# Reading a minibinder's interface with a UrcA family protein

The target is a UrcA family protein from Rhizobiales bacterium UBA3134.

Target sequence: MLVMCLPSVALADREKADMCAVSLQADAKRIYEEVVPSVAASTNIKRIARRQAKLLARAGKIDSANAVASTLQARTCLRLARPGR

Starting minibinder sequence: SETEIQRIIDKIKQIEGLSSKQKWKILDVLEENGGAKKITPEQIERITAKLTPEQAQAVLDIFAKFQ

Predicted complex (target, then binder):
């Protein structure tokens, strides 16, 4: 239904973003994986990525010392899932 | 720019003893300004308030490279 309105464009953008994420370091990839499902519905990818990185660091799933840098690396790929944002 | 901010943060993470909270605060300032140019004295105080003199100087030295 609503999922079918722009399926091929959304799938191509997500596919490009997923290909970008293959090369991410482990912590950045974890942030990408937590955020990318929400990118299409989000008005502020920067805020969501920061929030997920902090949650992952608090949970011990990423290195808190590298969380800011890992977030920026993940954002590079996340922008591809939502071109022009 | 995003590239400049990313390069600054890559250098900032090499400073010994910075907390995650301090690093996020540095990112906030950089994003407010779009980089290291035009950082105000108030923003510098916000970043450096709880840093040692050595850490504060290291942050300012990095910013100077991008001004």
């Amino acid at each position: 239904m609503l999922v079918m309105c722009l399926p091929s464009v959304a799938l191509a953008d997500r596919e490009k973003a997923d290909m970008c994420a293959v090369s991410l370091q482990a912590d950045a990839k974890r942030i990408y994986e937590e955020v990318v499902p929400s990118v299409a519905a989000s008005t502020n990818i920067k805020r969501i990525a920061r929030r997920q990185a902090k949650l992952l660091a608090r949970a011990g799933k990423i290195d808190s010392a590298n969380a800011v840098a890992s977030t920026l690396q993940a954002r590079t790929c996340l922008r591809l899932a939502r071109p022009g944002r | 720019s995003e590239t400049e901010i990313q390069r600054i943060i890559d250098k900032i993470k090499q400073i010994e003893g910075l907390s995650s909270k301090q690093k996020w605060k540095i990112l906030d300032v950089l994003e407010e300004n779009g980089g290291a140019k035009k950082i105000t004295p108030e923003q510098i105080e916000r970043i450096t308030a709880k840093l040692t003199p050595e850490q504060a100087q290291a942050v300012l030295d990095i910013f100077a490279k991008f001004q």

All the structures and outcomes here are computed predictions, and none has been measured in an experiment.

## Side chains facing the target's Leu72 and Arg75

The first design puts isoleucine in place of Glu31, a residue on the binder's second helix that forms a salt bridge with the target's Arg75. Its predicted affinity is far lower than that of the starting design.

The variant has no reliable modelled position on the target, so there are no new contacts to read. Isoleucine is uncharged and cannot pair with arginine as glutamate does, which makes the lost salt bridge a likely cause. Glu31 stays.

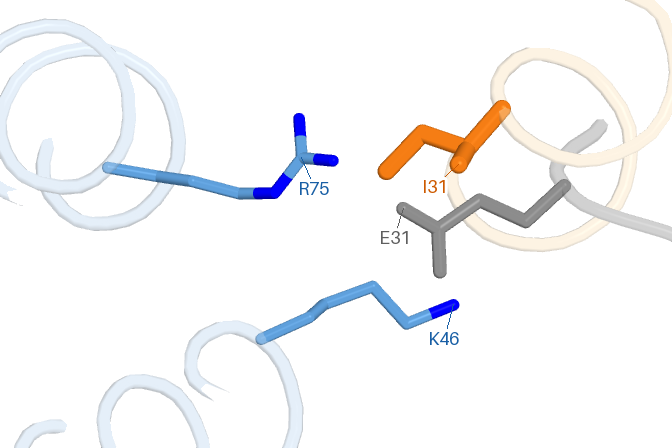
Isoleucine (orange) in place of the binder's Glu31 (gray), with the target's Lys46 and Arg75 in blue. Throughout, dashed lines are the polar contacts of just the one model drawn; the description keeps to bonds found in a majority of the models.

On the binder's first helix, the next design has phenylalanine in place of Ile5, which only grazes the target's Leu72. Checked computationally, the swap looks like a wash.

The larger ring does settle against Leu72, but that added contact brings no predicted benefit, and the contacts alone do not say why. The starting sequence remains the working design, the one each new swap is made from and compared with.

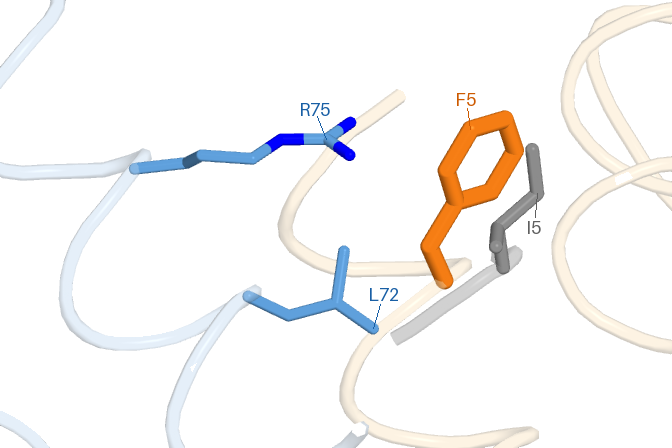
Phenylalanine in place of the binder's Ile5, with the target's Leu72 and Arg75.

Two swaps come together next: methionine in place of Gln6 and alanine in place of Lys23. On the first helix, Gln6 lightly brushes the target's Leu72, Gln73 and Thr76. On the second, Lys23 makes a hydrogen bond to the backbone of the target's Ala65. For this pair, the predicted binding verdict is favorable.

Met6 now lies snugly against the residues that glutamine only brushed, while Ala23 gives up the hydrogen bond and rests on the target's Val68. Closer nonpolar packing may explain the gain, as may removing a positive charge near a target surface rich in arginine and lysine. Neither swap can take the credit alone, and both enter the working design.

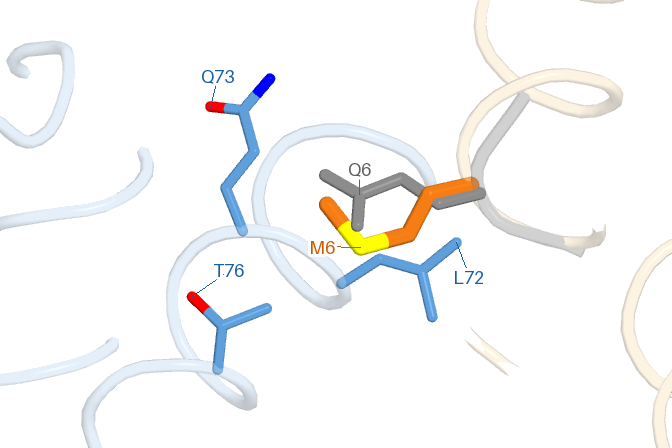
Methionine in place of the binder's Gln6, with the target's Leu72, Gln73 and Thr76.

## The target's Ser64 loop and the helix beside it

The following design has aspartate in place of Ser20, a second-helix residue that now makes only glancing contact with Ser64 in a loop of the target. The computed result is a large regression from the working design.

Asp20 actually sits more closely against Ser64, so closer contact is no guarantee of a better design. One possible reason is that the carboxylate loses some of its surrounding water without gaining a charged partner in return. Ser20 is kept.

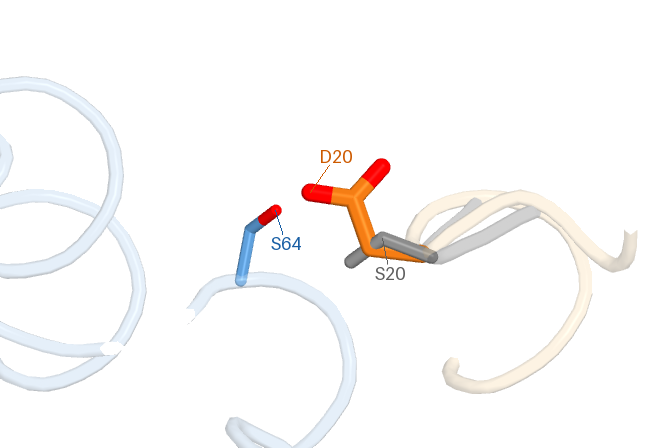
Aspartate in place of the binder's Ser20, with the target's Ser64.

Back on the first helix, leucine goes in place of Ile9, which nestles against the target's Val68, Ala69 and Leu72. Predicted binding with this swap worsens sharply.

Leu9 still reaches Val68 and Leu72 but loses Ala69. Leucine and isoleucine have the same atoms and similar hydrophobicity, but isoleucine branches closer to the backbone. This patch therefore seems to be sensitive to shape, and the working design holds on to Ile9.

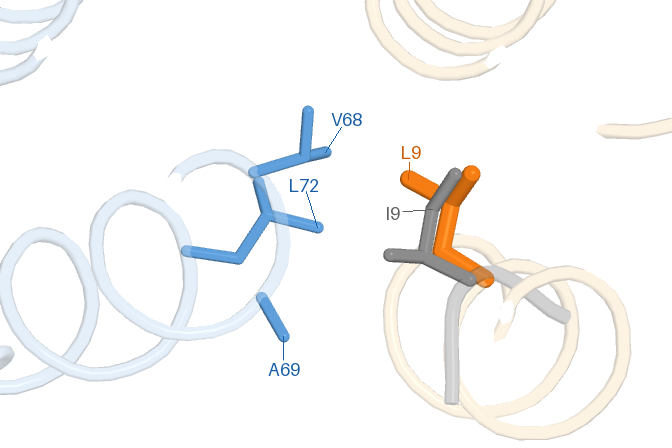
Leucine in place of the binder's Ile9, with the target's Val68, Ala69 and Leu72.

Next comes glutamine in place of Ala23, the small binder residue resting on the target's Val68. This variant's predicted affinity is higher than that of the working design.

Gln23 keeps the Val68 contact and also makes a hydrogen bond to the backbone of the target's Ala65, as the original lysine did. A neutral side chain that can do both jobs plausibly suits this spot better than one that does only one. The gain comes even though the binder's Trp24 loses its packing against the target's Ala53 and Ala67. Gln23 joins Met6 in the working design.

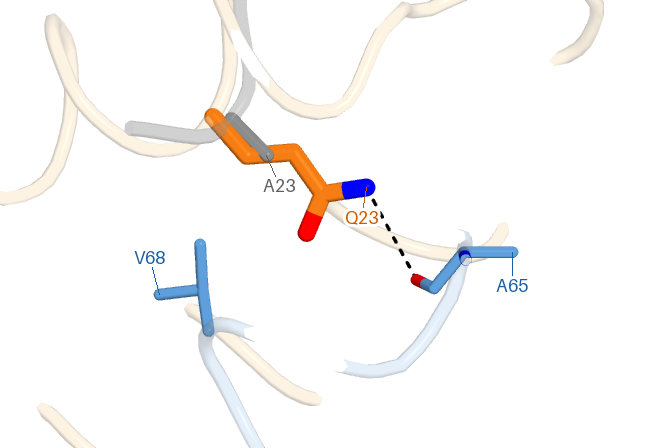
Glutamine in place of the binder's Ala23, with the target's Ala65 and Val68.

## The charged rim and the hydrophobic center

Near the binder's N-terminus, a design puts arginine in place of Glu2, which forms salt bridges with the target's Arg75 and Arg79. In the calculation, this charge reversal looks like neither an upgrade nor a downgrade.

The salt bridges are gone, and Arg2 lies against Arg79, bringing like charges close together. That would ordinarily be a worry. Perhaps water screens the charges at this end of the helix, so that neither attraction nor repulsion matters much. Glu2 remains.

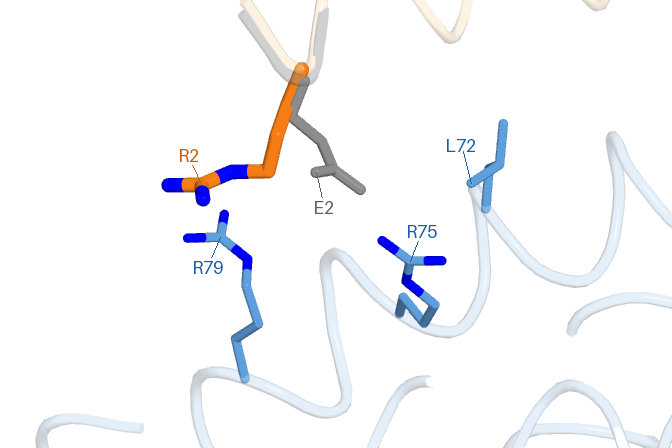
Arginine in place of the binder's Glu2, with the target's Leu72, Arg75 and Arg79.

On the second helix, isoleucine goes in place of Trp24, whose broad ring lies against the target's Arg50, Lys54, Val68 and Thr71. Here the modelled binding verdict is strongly unfavorable.

No dependable arrangement of the complex emerges. Tryptophan can cover both nonpolar groups and the long carbon stems of arginine and lysine, and here it spans target residues far apart in sequence. Isoleucine is probably too small to bridge that surface, and Trp24 stays.

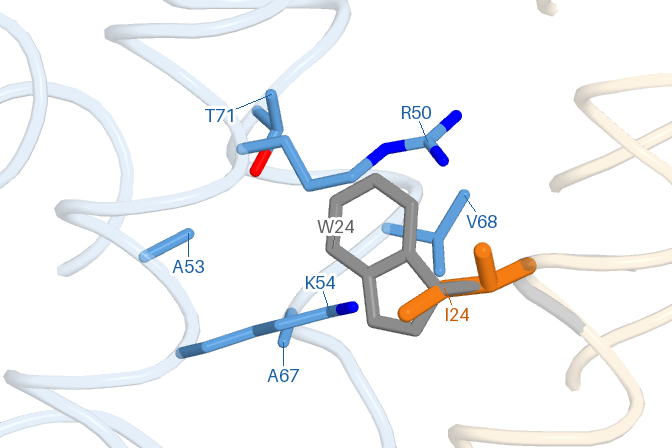
Isoleucine in place of the binder's Trp24, laid onto the earlier design's pose, with the target's Arg50, Lys54, Val68 and Thr71 among the residues drawn.

Another design combines leucine in place of Ile9 with asparagine in place of Leu27. Coming from different binder helices, both original residues press on the target's Val68 and Leu72, and Ile9 also meets Ala69. The pair is predicted to be a major step back from the working design.

Leu9 again loses Ala69, and Asn27 keeps Val68 but lets go of Leu72. A polar amide is likely a poor match for this greasy patch. However, the leucine swap was already very costly alone in an earlier design, so the asparagine's share is unknown. Neither is carried forward.

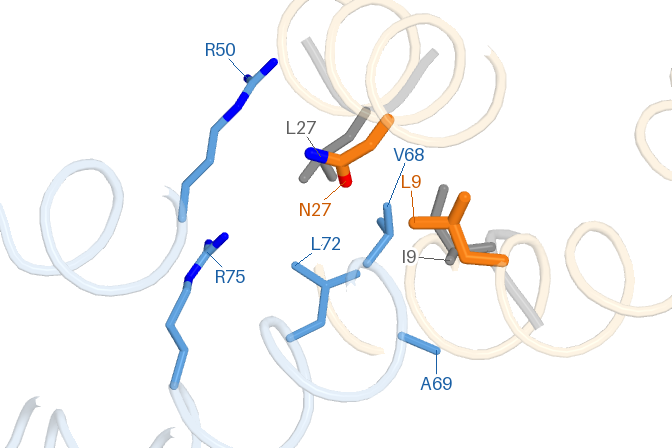
Leucine in place of the binder's Ile9 and asparagine in place of its Leu27, with target residues including Val68, Ala69 and Leu72.

The next pair is alanine in place of Met6 and serine in place of Leu27. Met6 lies along the target's Leu72, Gln73 and Thr76, while Leu27 covers its Val68 and Leu72. Computed binding with these swaps worsens greatly.

Ala6 scarcely reaches Leu72, and Ser27 only skims the target's Arg50 and Val68. Elsewhere, the binder's Asp10 gains a hydrogen bond to the target's Gln73 and its Trp24 regains the target's Ala67, but these do not make up the difference. Shrinking both side chains probably strips too much packing from around Leu72, though their effects cannot be separated. The working design is unchanged.

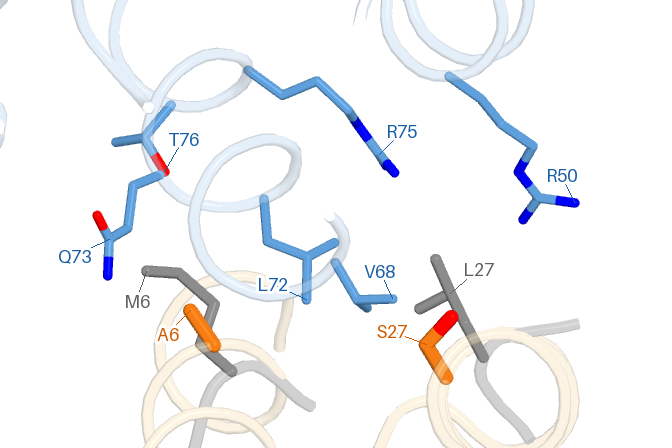
Serine in place of the binder's Leu27 and alanine in place of its Met6, with target residues including Val68, Leu72, Gln73 and Thr76.

At the rim again, valine goes in place of Glu2, the binder's salt-bridge partner for the target's Arg75 and Arg79. The variant's expected affinity is about the same as the working design's.

Val2 makes only faint contact with Arg79. With a positive residue and a nonpolar one both tolerated here, the salt bridges from this position appear to add little, however convincing they look in a structure. With nothing gained, Glu2 is retained.

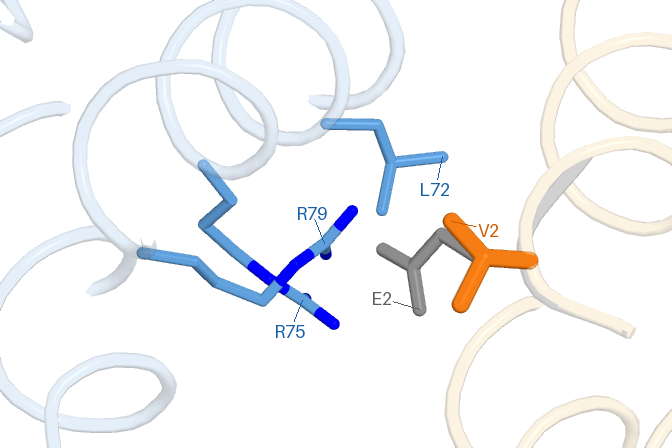
Valine in place of the binder's Glu2, with the target's Leu72, Arg75 and Arg79.

## Behind the interface and across its two binder helices

On the binder's fourth helix, a design has leucine in place of Phe63, which has no consistent contact with the target. Checked by computation, this one comes out about even.

Leu63 makes no lasting contact either. The binder presumably accommodates a smaller hydrophobic residue here without disturbing the helices that face the target. The swap is not adopted.

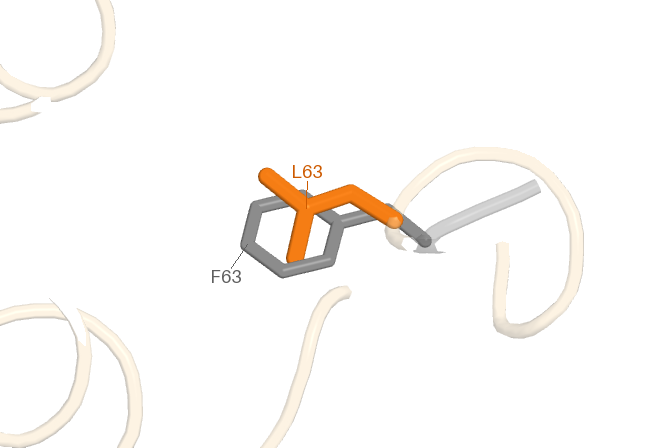
Leucine in place of the binder's Phe63, with no target residue near enough to be drawn.

On the second helix, phenylalanine in place of Trp24 is paired with glutamine in place of Glu31. The tryptophan spans the target's Arg50, Lys54, Val68 and Thr71, and the glutamate pairs with its Arg75. The predicted verdict on binding is heavily unfavorable.

Phe24 meets the same target residues as tryptophan, while Gln31 loses the salt bridge and only brushes the target's Lys46, Leu72 and Arg75. The binder's Glu2 also loses its bridge to Arg75, and its Met6 slips off the target's Thr76. Losing the charge at position 31 would fit the earlier isoleucine result there, but the smaller ring could contribute too. Both swaps are left behind.

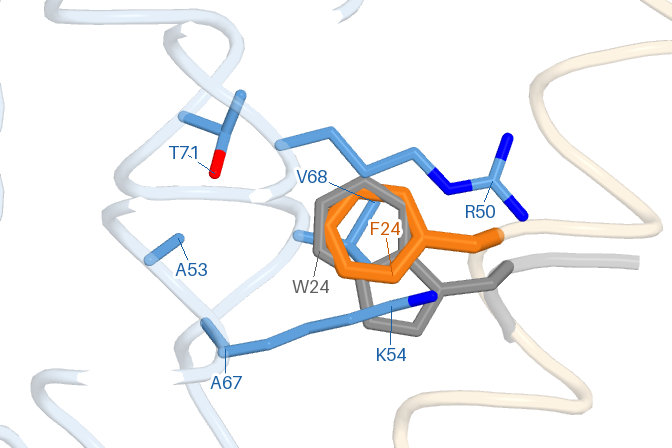
Phenylalanine in place of the binder's Trp24, with target residues including Arg50, Lys54, Val68 and Thr71.

Another pairing puts serine in place of Glu2 and alanine in place of Asp28. Both original binder residues form salt bridges, Glu2 with the target's Arg75 and Arg79, and Asp28 with its Arg50. The modelled outcome is a steep decline from the working design.

Ser2 hardly reaches Arg79, and Ala28 has no stable contact with the target, although the binder's Trp24 picks up the target's Ala53 and Ala67. Since position 2 has tolerated other replacements, the lost bridge from Asp28 is the likelier cause. That remains an inference, because neither swap is tested alone. Both acidic residues stay.

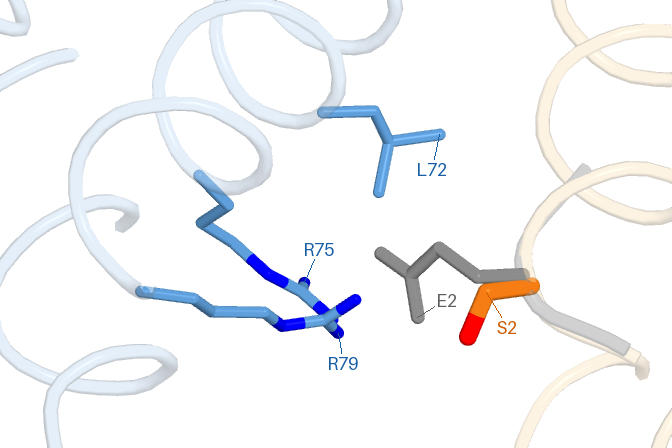
Serine in place of the binder's Glu2, with the target's Leu72, Arg75 and Arg79.

The next design has glutamine in place of Met6 and valine in place of Ile47. Met6 rests on the target's Leu72, Gln73 and Thr76, whereas Ile47, on the binder's third helix, has no regular target contact. Predicted binding with this pair holds roughly level.

Gln6 leans on Leu72 and makes a hydrogen bond to Thr76, while Val47 stays out of the interface. The hydrogen bond may offset the lost packing. Methionine thus seems dispensable in this setting, a further reason not to give it sole credit for the earlier gain. The working design keeps Met6 and Ile47.

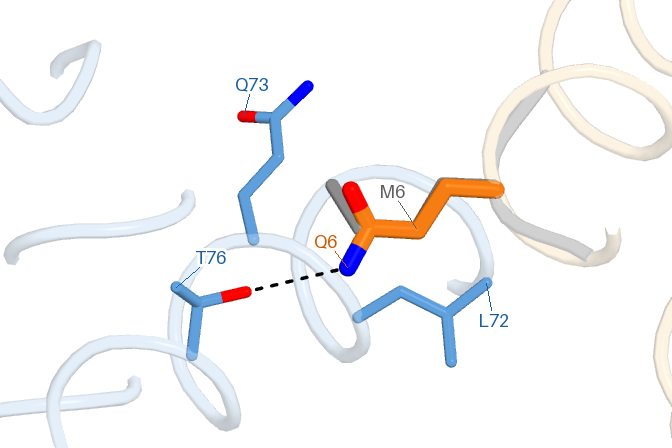
Glutamine in place of the binder's Met6, with the target's Leu72, Gln73 and Thr76.

On the second helix, leucine in place of Gln23 comes with isoleucine in place of Leu27. Gln23 hydrogen-bonds to the target's Ala65 backbone and touches its Val68, while Leu27 sits against Val68 and Leu72. The variant's computed affinity is far below the working design's.

Its placement on the target is too uncertain to give new contacts. A leucine side chain cannot make the hydrogen bond at position 23, and isoleucine's different branching may fit poorly at position 27. Either or both could be responsible, and neither is kept.

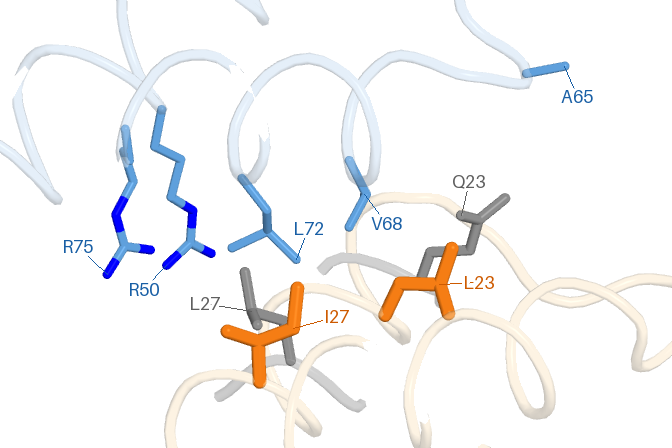
Isoleucine in place of the binder's Leu27 and leucine in place of its Gln23, with target residues including Ala65, Val68 and Leu72.

## The whole interface

The best design overall has methionine in place of Gln6 and glutamine in place of Lys23. It is predicted to bind far better than the starting design, and its interface is modelled with confidence.

Final sequence: SETEIMRIIDKIKQIEGLSSKQQWKILDVLEENGGAKKITPEQIERITAKLTPEQAQAVLDIFAKFQ

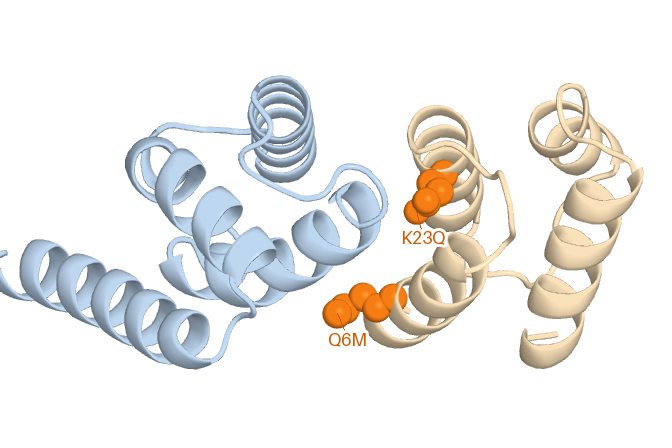
The whole final complex, with the target in pale blue, the binder in pale orange and the changed side chains, Met6 and Gln23, as orange spheres.

The predictions favor a binder that covers the target's Val68 and Leu72 with well-fitted hydrophobic side chains. That means isoleucine at binder position 9, where even leucine is costly, and a broad tryptophan at 24. Leucine at 27 probably belongs with them, though it is only ever changed alongside another residue.

Around that center, they favor a neutral hydrogen-bond donor, glutamine, at binder position 23 to reach the target's Ala65 backbone. They also favor glutamate at 31 facing the target's Arg75 and, less certainly, aspartate at 28 facing its Arg50. Binder position 6 appears to accept methionine or glutamine, and positions 2, 5, 47 and 63 tolerate the swaps tried.

The changes to avoid, on these predictions, are shrinking or reshaping the binder's central hydrophobic residues, removing the acids at 28 and 31, and putting aspartate in place of Ser20. Negative charge seems to help only at particular spots, even against so positively charged a surface.